# Shaping a minibinder against a DUF4145 domain-containing protein

The target is a DUF4145 domain-containing protein from Actinomycetes, and the sequence here may be just one domain of it. Its binding site spans helices, short strands and loops, mixing nonpolar patches with charged side chains.

Target: MSLWTPPGAELGEFALPEPDPRMVKLRGGVDEHCQSCPLTYGRLKACAESWIITSTTPEGPATLLRTARGMFALGFYLYEQVSVACVQSIFAVEVALKQRLERGGSFNDLINIALDEGLVSAHVADIVKTGRVLRNRFVHEGRQPVWTFGMADEIIGASYRLVGELYPENEWSGSGSS

Starting binder, with 69 residues and two helices: RDDDDDKERVRRFFLRHFESFEEEIEDVERELDHNKGGEDSEDLIEMLNDLIEDFIEAYEDFREILEEL

All structures here are computer models of binder and target together, and the binding outcomes are predicted from them rather than measured.

At the start, the binder's first helix rests Phe13 and Phe14 against target Leu134 and Met151, while its arginines pair with target Asp126 and Glu154. The second helix presents acidic side chains to target Arg137 and Arg143. Each round mutates the template, meaning the best design so far.

## Along both binder helices

Would asparagine in place of Asp40, with leucine in place of Ile65, hurt the binder's grip on the target?

No, predicted binding holds steady. Binder Asn40 forms hydrogen bonds with target Gln35 and the backbone of His33, and touches Cys34. Binder Leu65 stays against target Arg137 but lacks isoleucine's contact with Leu134, and binder Glu64 loses its salt bridge to Arg137. Gains and losses may cancel, and the template is unchanged.

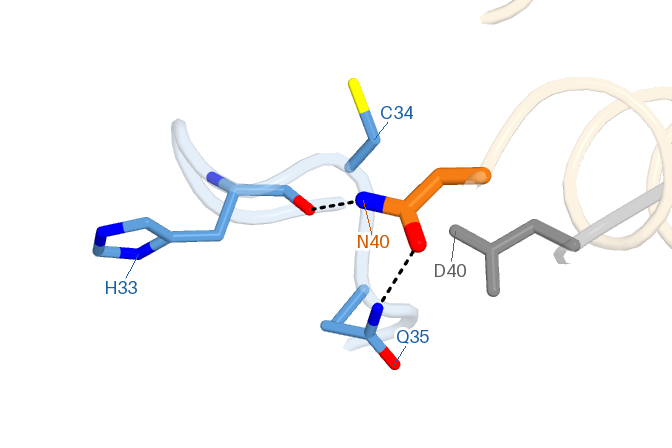
Asparagine in place of Asp40 near target His33, Cys34 and Gln35, with the old side chain gray, the new one orange and target residues blue. Throughout, dashed lines are the polar contacts of just the one model drawn; the discussion ignores those that don't recur across predictions.

Is it harmful or helpful to put glycine in place of Arg16, tyrosine in place of Phe21, arginine in place of Glu64 and leucine in place of Glu68?

Harmful, by prediction, so the template stays. The variant cannot be placed reliably on the target, leaving only the old contacts as clues. Binder Arg16 pairs with target Glu154, and the two glutamates pair with target arginines. Removing these partners and adding a positive charge at position 64 plausibly hurts, though no single mutation can be blamed.

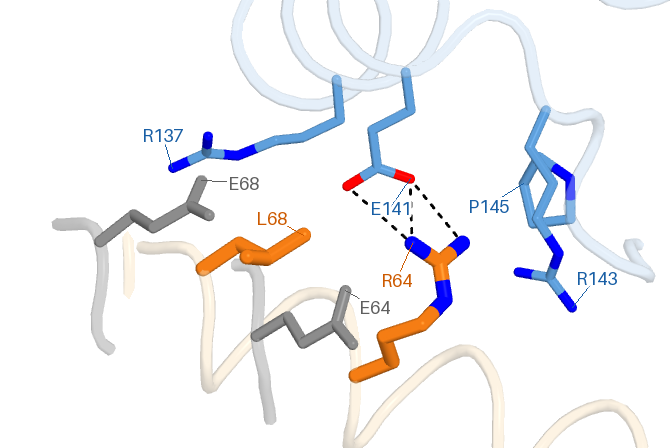
Leucine in place of Glu68 and arginine in place of Glu64, with target Arg137, Glu141, Arg143 and Pro145.

Is methionine in place of Phe21, with alanine in place of Glu64, bad news for binding?

No, the prediction is neither good nor bad, and neither mutation is kept. Methionine lies against target Thr148, as phenylalanine does. Alanine gives up the salt bridges to target Arg137 and Arg143, which suggests that the acid at position 64 is dispensable here.

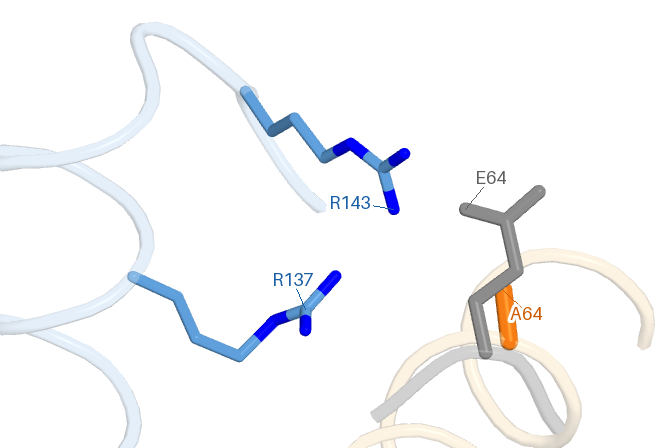
Alanine in place of Glu64, with target Arg137 and Arg143.

Is glutamate in place of Arg9 predicted to improve on the template?

No, it is a step backward and is discarded. Binder Arg9 lies against target Asp126, Lys129 and Thr130, forming a salt bridge with the aspartate. The variant yields no trustworthy arrangement, but an acid here would probably repel Asp126.

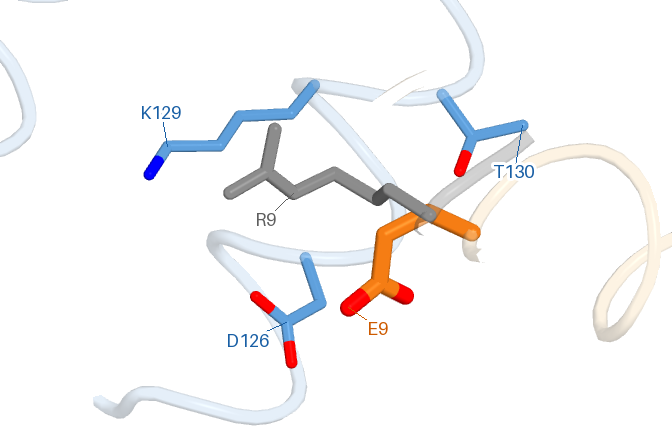
Glutamate in place of Arg9, with target Asp126, Lys129 and Thr130.

Would lysine in place of Asp2 loosen the binder's hold?

No, binding is expected to stay about level, and the template stands. Neither side chain makes lasting contact with the target, which may be why this end of the helix tolerates a charge reversal.

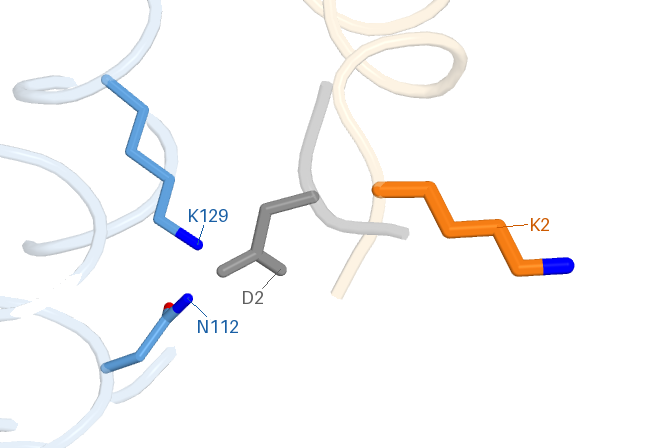
Lysine in place of Asp2, with target Asn112 and Lys129.

## The middle of the second helix

Is tyrosine in place of Asp54 harmful or helpful to the complex?

Helpful: predicted binding improves, and this variant becomes the template. Aspartate has no stable partner on the target. Tyrosine reaches target Leu26 and Val146 and forms hydrogen bonds with Tyr79 and the backbone of Trp147. Its large ring and polar tip appear to suit a spot offering both nonpolar surface and hydrogen-bond partners. Elsewhere, binder Phe18 gains contact with target Met151, while binder Phe13 loses touch with target Leu134.

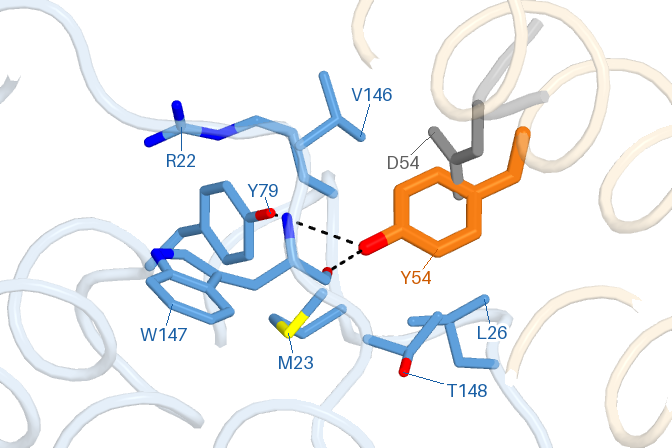
Tyrosine in place of Asp54, among target residues including Leu26, Tyr79, Val146 and Trp147.

Is glutamine in place of Glu46 bad news for the binder?

No, computed binding is much the same, so the template keeps glutamate. Neither residue engages the target consistently, and the charge here seems to matter little.

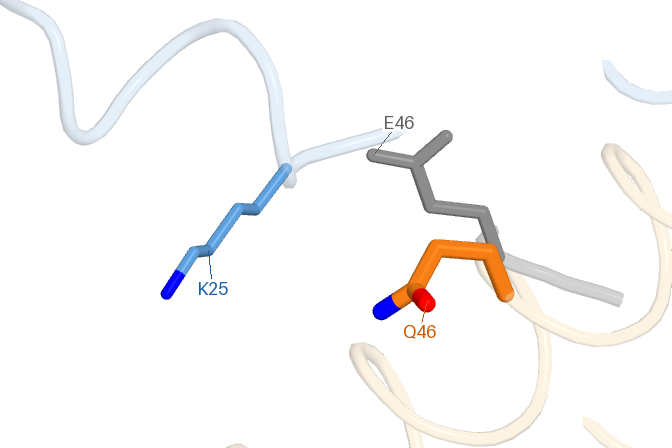
Glutamine in place of Glu46, with target Lys25.

## Facing the target's helices and loops

Is valine in place of Asp6 an improvement on the template?

No, it is a predicted setback and is dropped. Aspartate sits against target Val133, whereas valine only grazes it, and binder Arg12 loses its salt bridge to target Asp126. A nonpolar neighbor does not guarantee that a nonpolar replacement fits, and branched valine may shift how this stretch of helix sits.

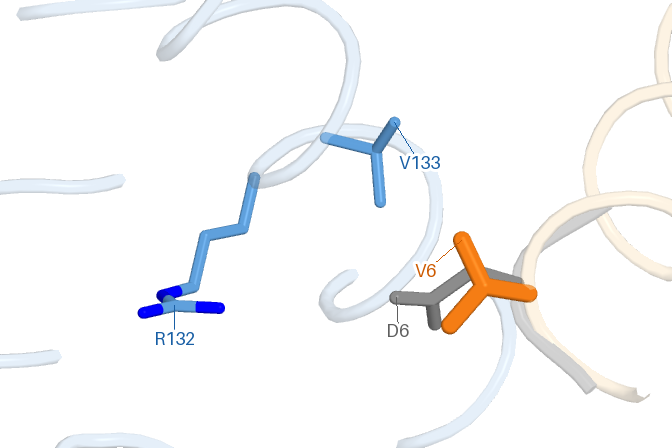
Valine in place of Asp6, with target Arg132 and Val133.

Would tyrosine in place of Phe13, arginine in place of Phe14, methionine in place of Phe18 and lysine in place of Glu68 hurt the binder's grip?

Yes, predicted binding is far weaker, and the template is retained. No dependable model of this complex emerges. In the template, all three phenylalanines meet target Met151, and Phe13 also touches target Thr130, Glu154 and Ile155. Polar or charged groups could disrupt this largely nonpolar cluster, while Lys68 would face the target arginines that attract glutamate. The round cannot separate these effects.

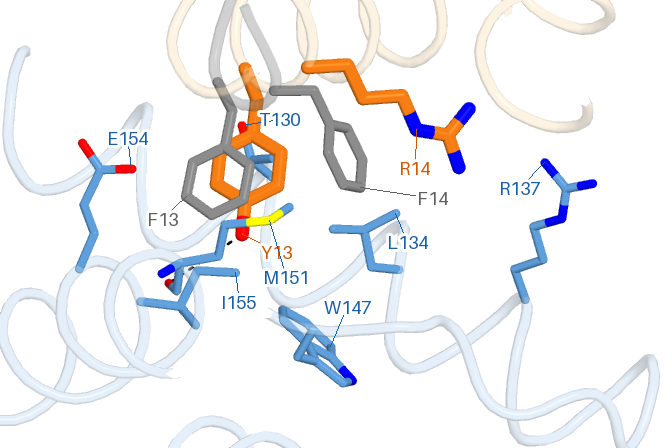
Tyrosine in place of Phe13 and arginine in place of Phe14, with target residues including Thr130, Leu134, Met151 and Ile155.

Is phenylalanine in place of Leu51, with leucine in place of Asp61, harmful or helpful?

Harmful in the prediction, so neither is carried forward. Binder Phe51 gains contact with target Leu26. Binder Leu61 still touches target Pro145 but loses aspartate's contact with Val146, including a hydrogen bond to its backbone. Leucine's side chain cannot make that bond, which is a plausible cause, although Phe51 may contribute.

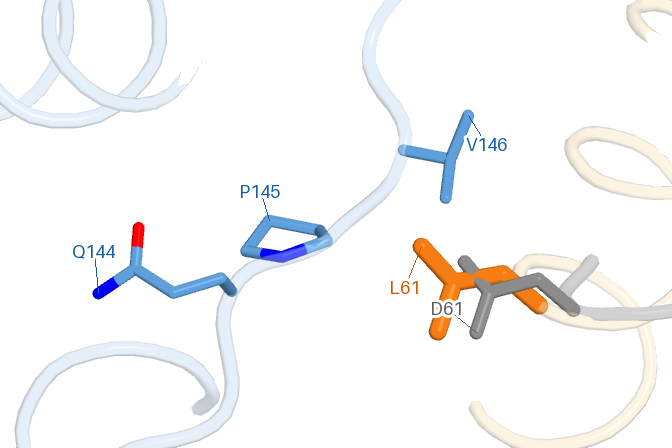
Leucine in place of Asp61, with target Gln144, Pro145 and Val146.

Is valine in place of Arg9, with asparagine in place of Glu31, bad news for binding?

No, the computed result is about even, and the template remains. Binder Val9 gives up the salt bridge to target Asp126, but touches Lys129 without arginine's like charge, and a backbone hydrogen bond to Thr130 appears. Binder Asn31 meets target Cys34. Position 9 seems to accept a neutral residue more readily than an acid, at least in this pairing.

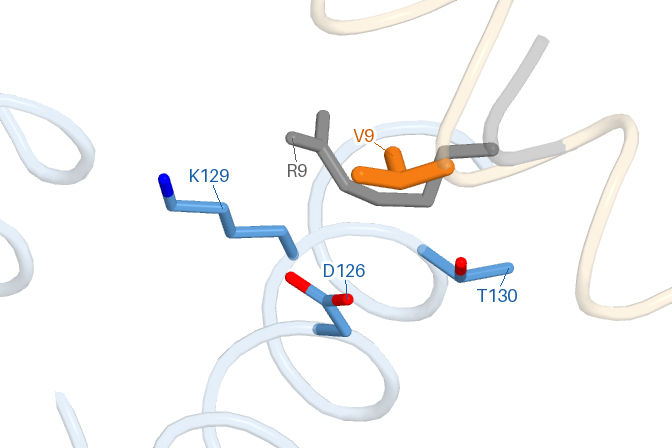
Valine in place of Arg9, with target Asp126, Lys129 and Thr130.

## Around target Lys25, Leu26 and Arg27

Is serine in place of Glu24, with serine in place of Tyr54, predicted to improve on the template?

No, it falls behind and is set aside. Neither serine keeps hold of the target. Position 24 loses target Arg27, and position 54 loses tyrosine's packing and hydrogen bonds. Serine has a hydroxyl but presumably lacks the reach. This agrees with the earlier gain from tyrosine alone, though both mutations may cost something.

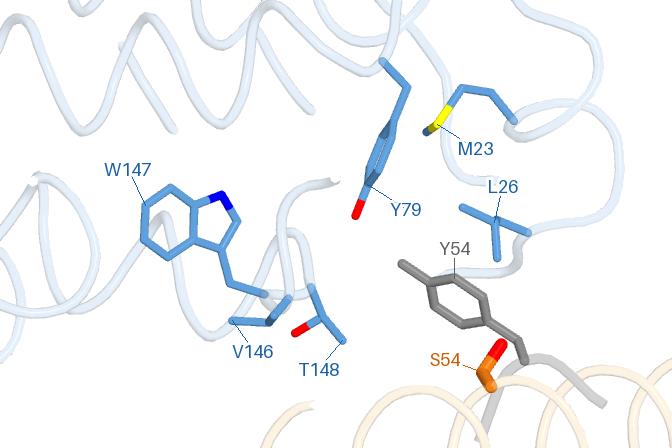
Serine in place of Tyr54, with target residues including Leu26, Tyr79, Val146 and Trp147.

Would asparagine in place of Asp50 weaken the binder's grip?

No, modeled binding holds about steady, and the template keeps aspartate. Asparagine still lies against target Lys25 but forms no salt bridge, so that charge pair appears to add little.

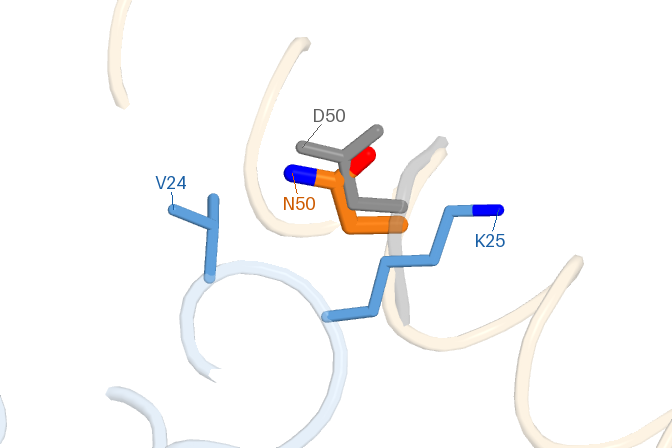
Asparagine in place of Asp50, with target Val24 and Lys25.

## The first helix and the tip of the second

Is it harmful or helpful to combine glutamine in place of Asp2, arginine in place of Glu8, valine in place of Arg9 and aspartate in place of Glu68?

Helpful, according to the prediction, and all four enter the template. Unlike glutamate, binder Arg8 forms a salt bridge with target Asp126, although it lies near the like charge of Lys129. Binder Val9 nestles against both of those residues, and binder Asp5 gains a salt bridge to Lys129. Binder Asp68 preserves the pairing with target Arg137 and Arg143, while Gln2 has no consistent partner in this model.

Arg8 may take over the charge pairing that valine gives up, which would fit valine's earlier neutral result without it. No variant isolates that effect.

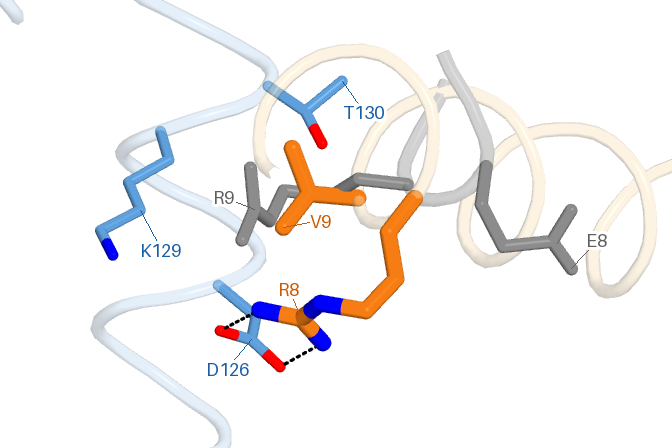
Valine in place of Arg9 and arginine in place of Glu8, with target Asp126, Lys129 and Thr130.

Is tyrosine in place of Phe14, with leucine in place of Asp27, bad news for binding?

No, it is good news in the prediction, and both are kept. Binder Tyr14 retains phenylalanine's contact with target Met151 but not with Leu134. Binder Leu27 settles against target Val30, where aspartate has no lasting contact, and binder Leu51 now rests on target Arg27. The added nonpolar contact could explain the gain, but neither mutation is tested alone.

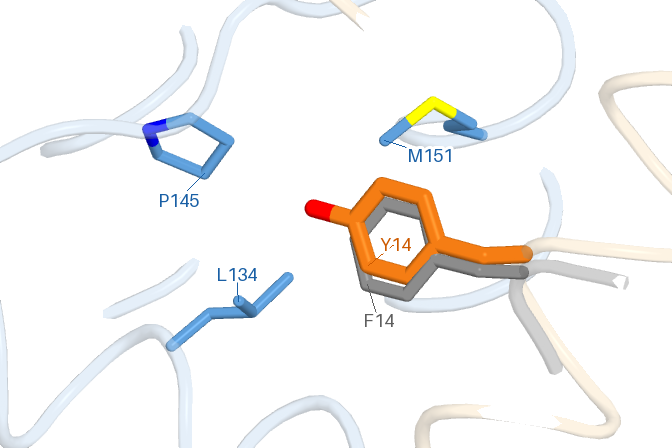
Tyrosine in place of Phe14, with target Leu134, Pro145 and Met151.

## The whole interface

This last template is the best design overall, with predicted binding far better than at the start and a confidently modeled interface. It carries Gln2, Arg8, Val9, Tyr14, Leu27, Tyr54 and Asp68.

Final binder: RQDDDDKRVVRRFYLRHFESFEEEIELVERELDHNKGGEDSEDLIEMLNDLIEYFIEAYEDFREILEDL

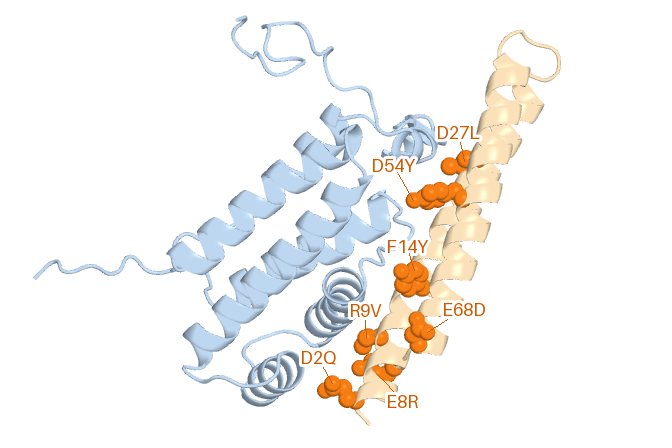
The final complex, with the target pale blue, the binder pale orange and side chains that differ from the start as orange spheres.

The predictions favor tyrosine at binder position 54, packed against target Leu26 and Val146 and hydrogen-bonded to Tyr79 and the Trp147 backbone. It is the only mutation that improves the design when tried alone. The best models also place aromatic residues at positions 13 and 14 against target Met151, and leucine at 27 against target Val30, though this evidence comes from combined mutations.

Around these contacts, the favored design complements the target's polar groups. Binder Arg8 and Arg12 pair with target Asp126, beside a compact valine at position 9. Binder Arg16 meets target Glu154, and an acid at 68 faces target Arg137 and Arg143. Binder Asp61 bonds to the backbone of target Val146, and binder Asp6 engages target Asn108 and Arg132.

The predictions argue against glutamate at position 9 and valine at 6. Less directly, they also disfavor a short side chain at 54, leucine at 61, a charge within the aromatic cluster, and positive residues facing the target's Arg137 and Arg143.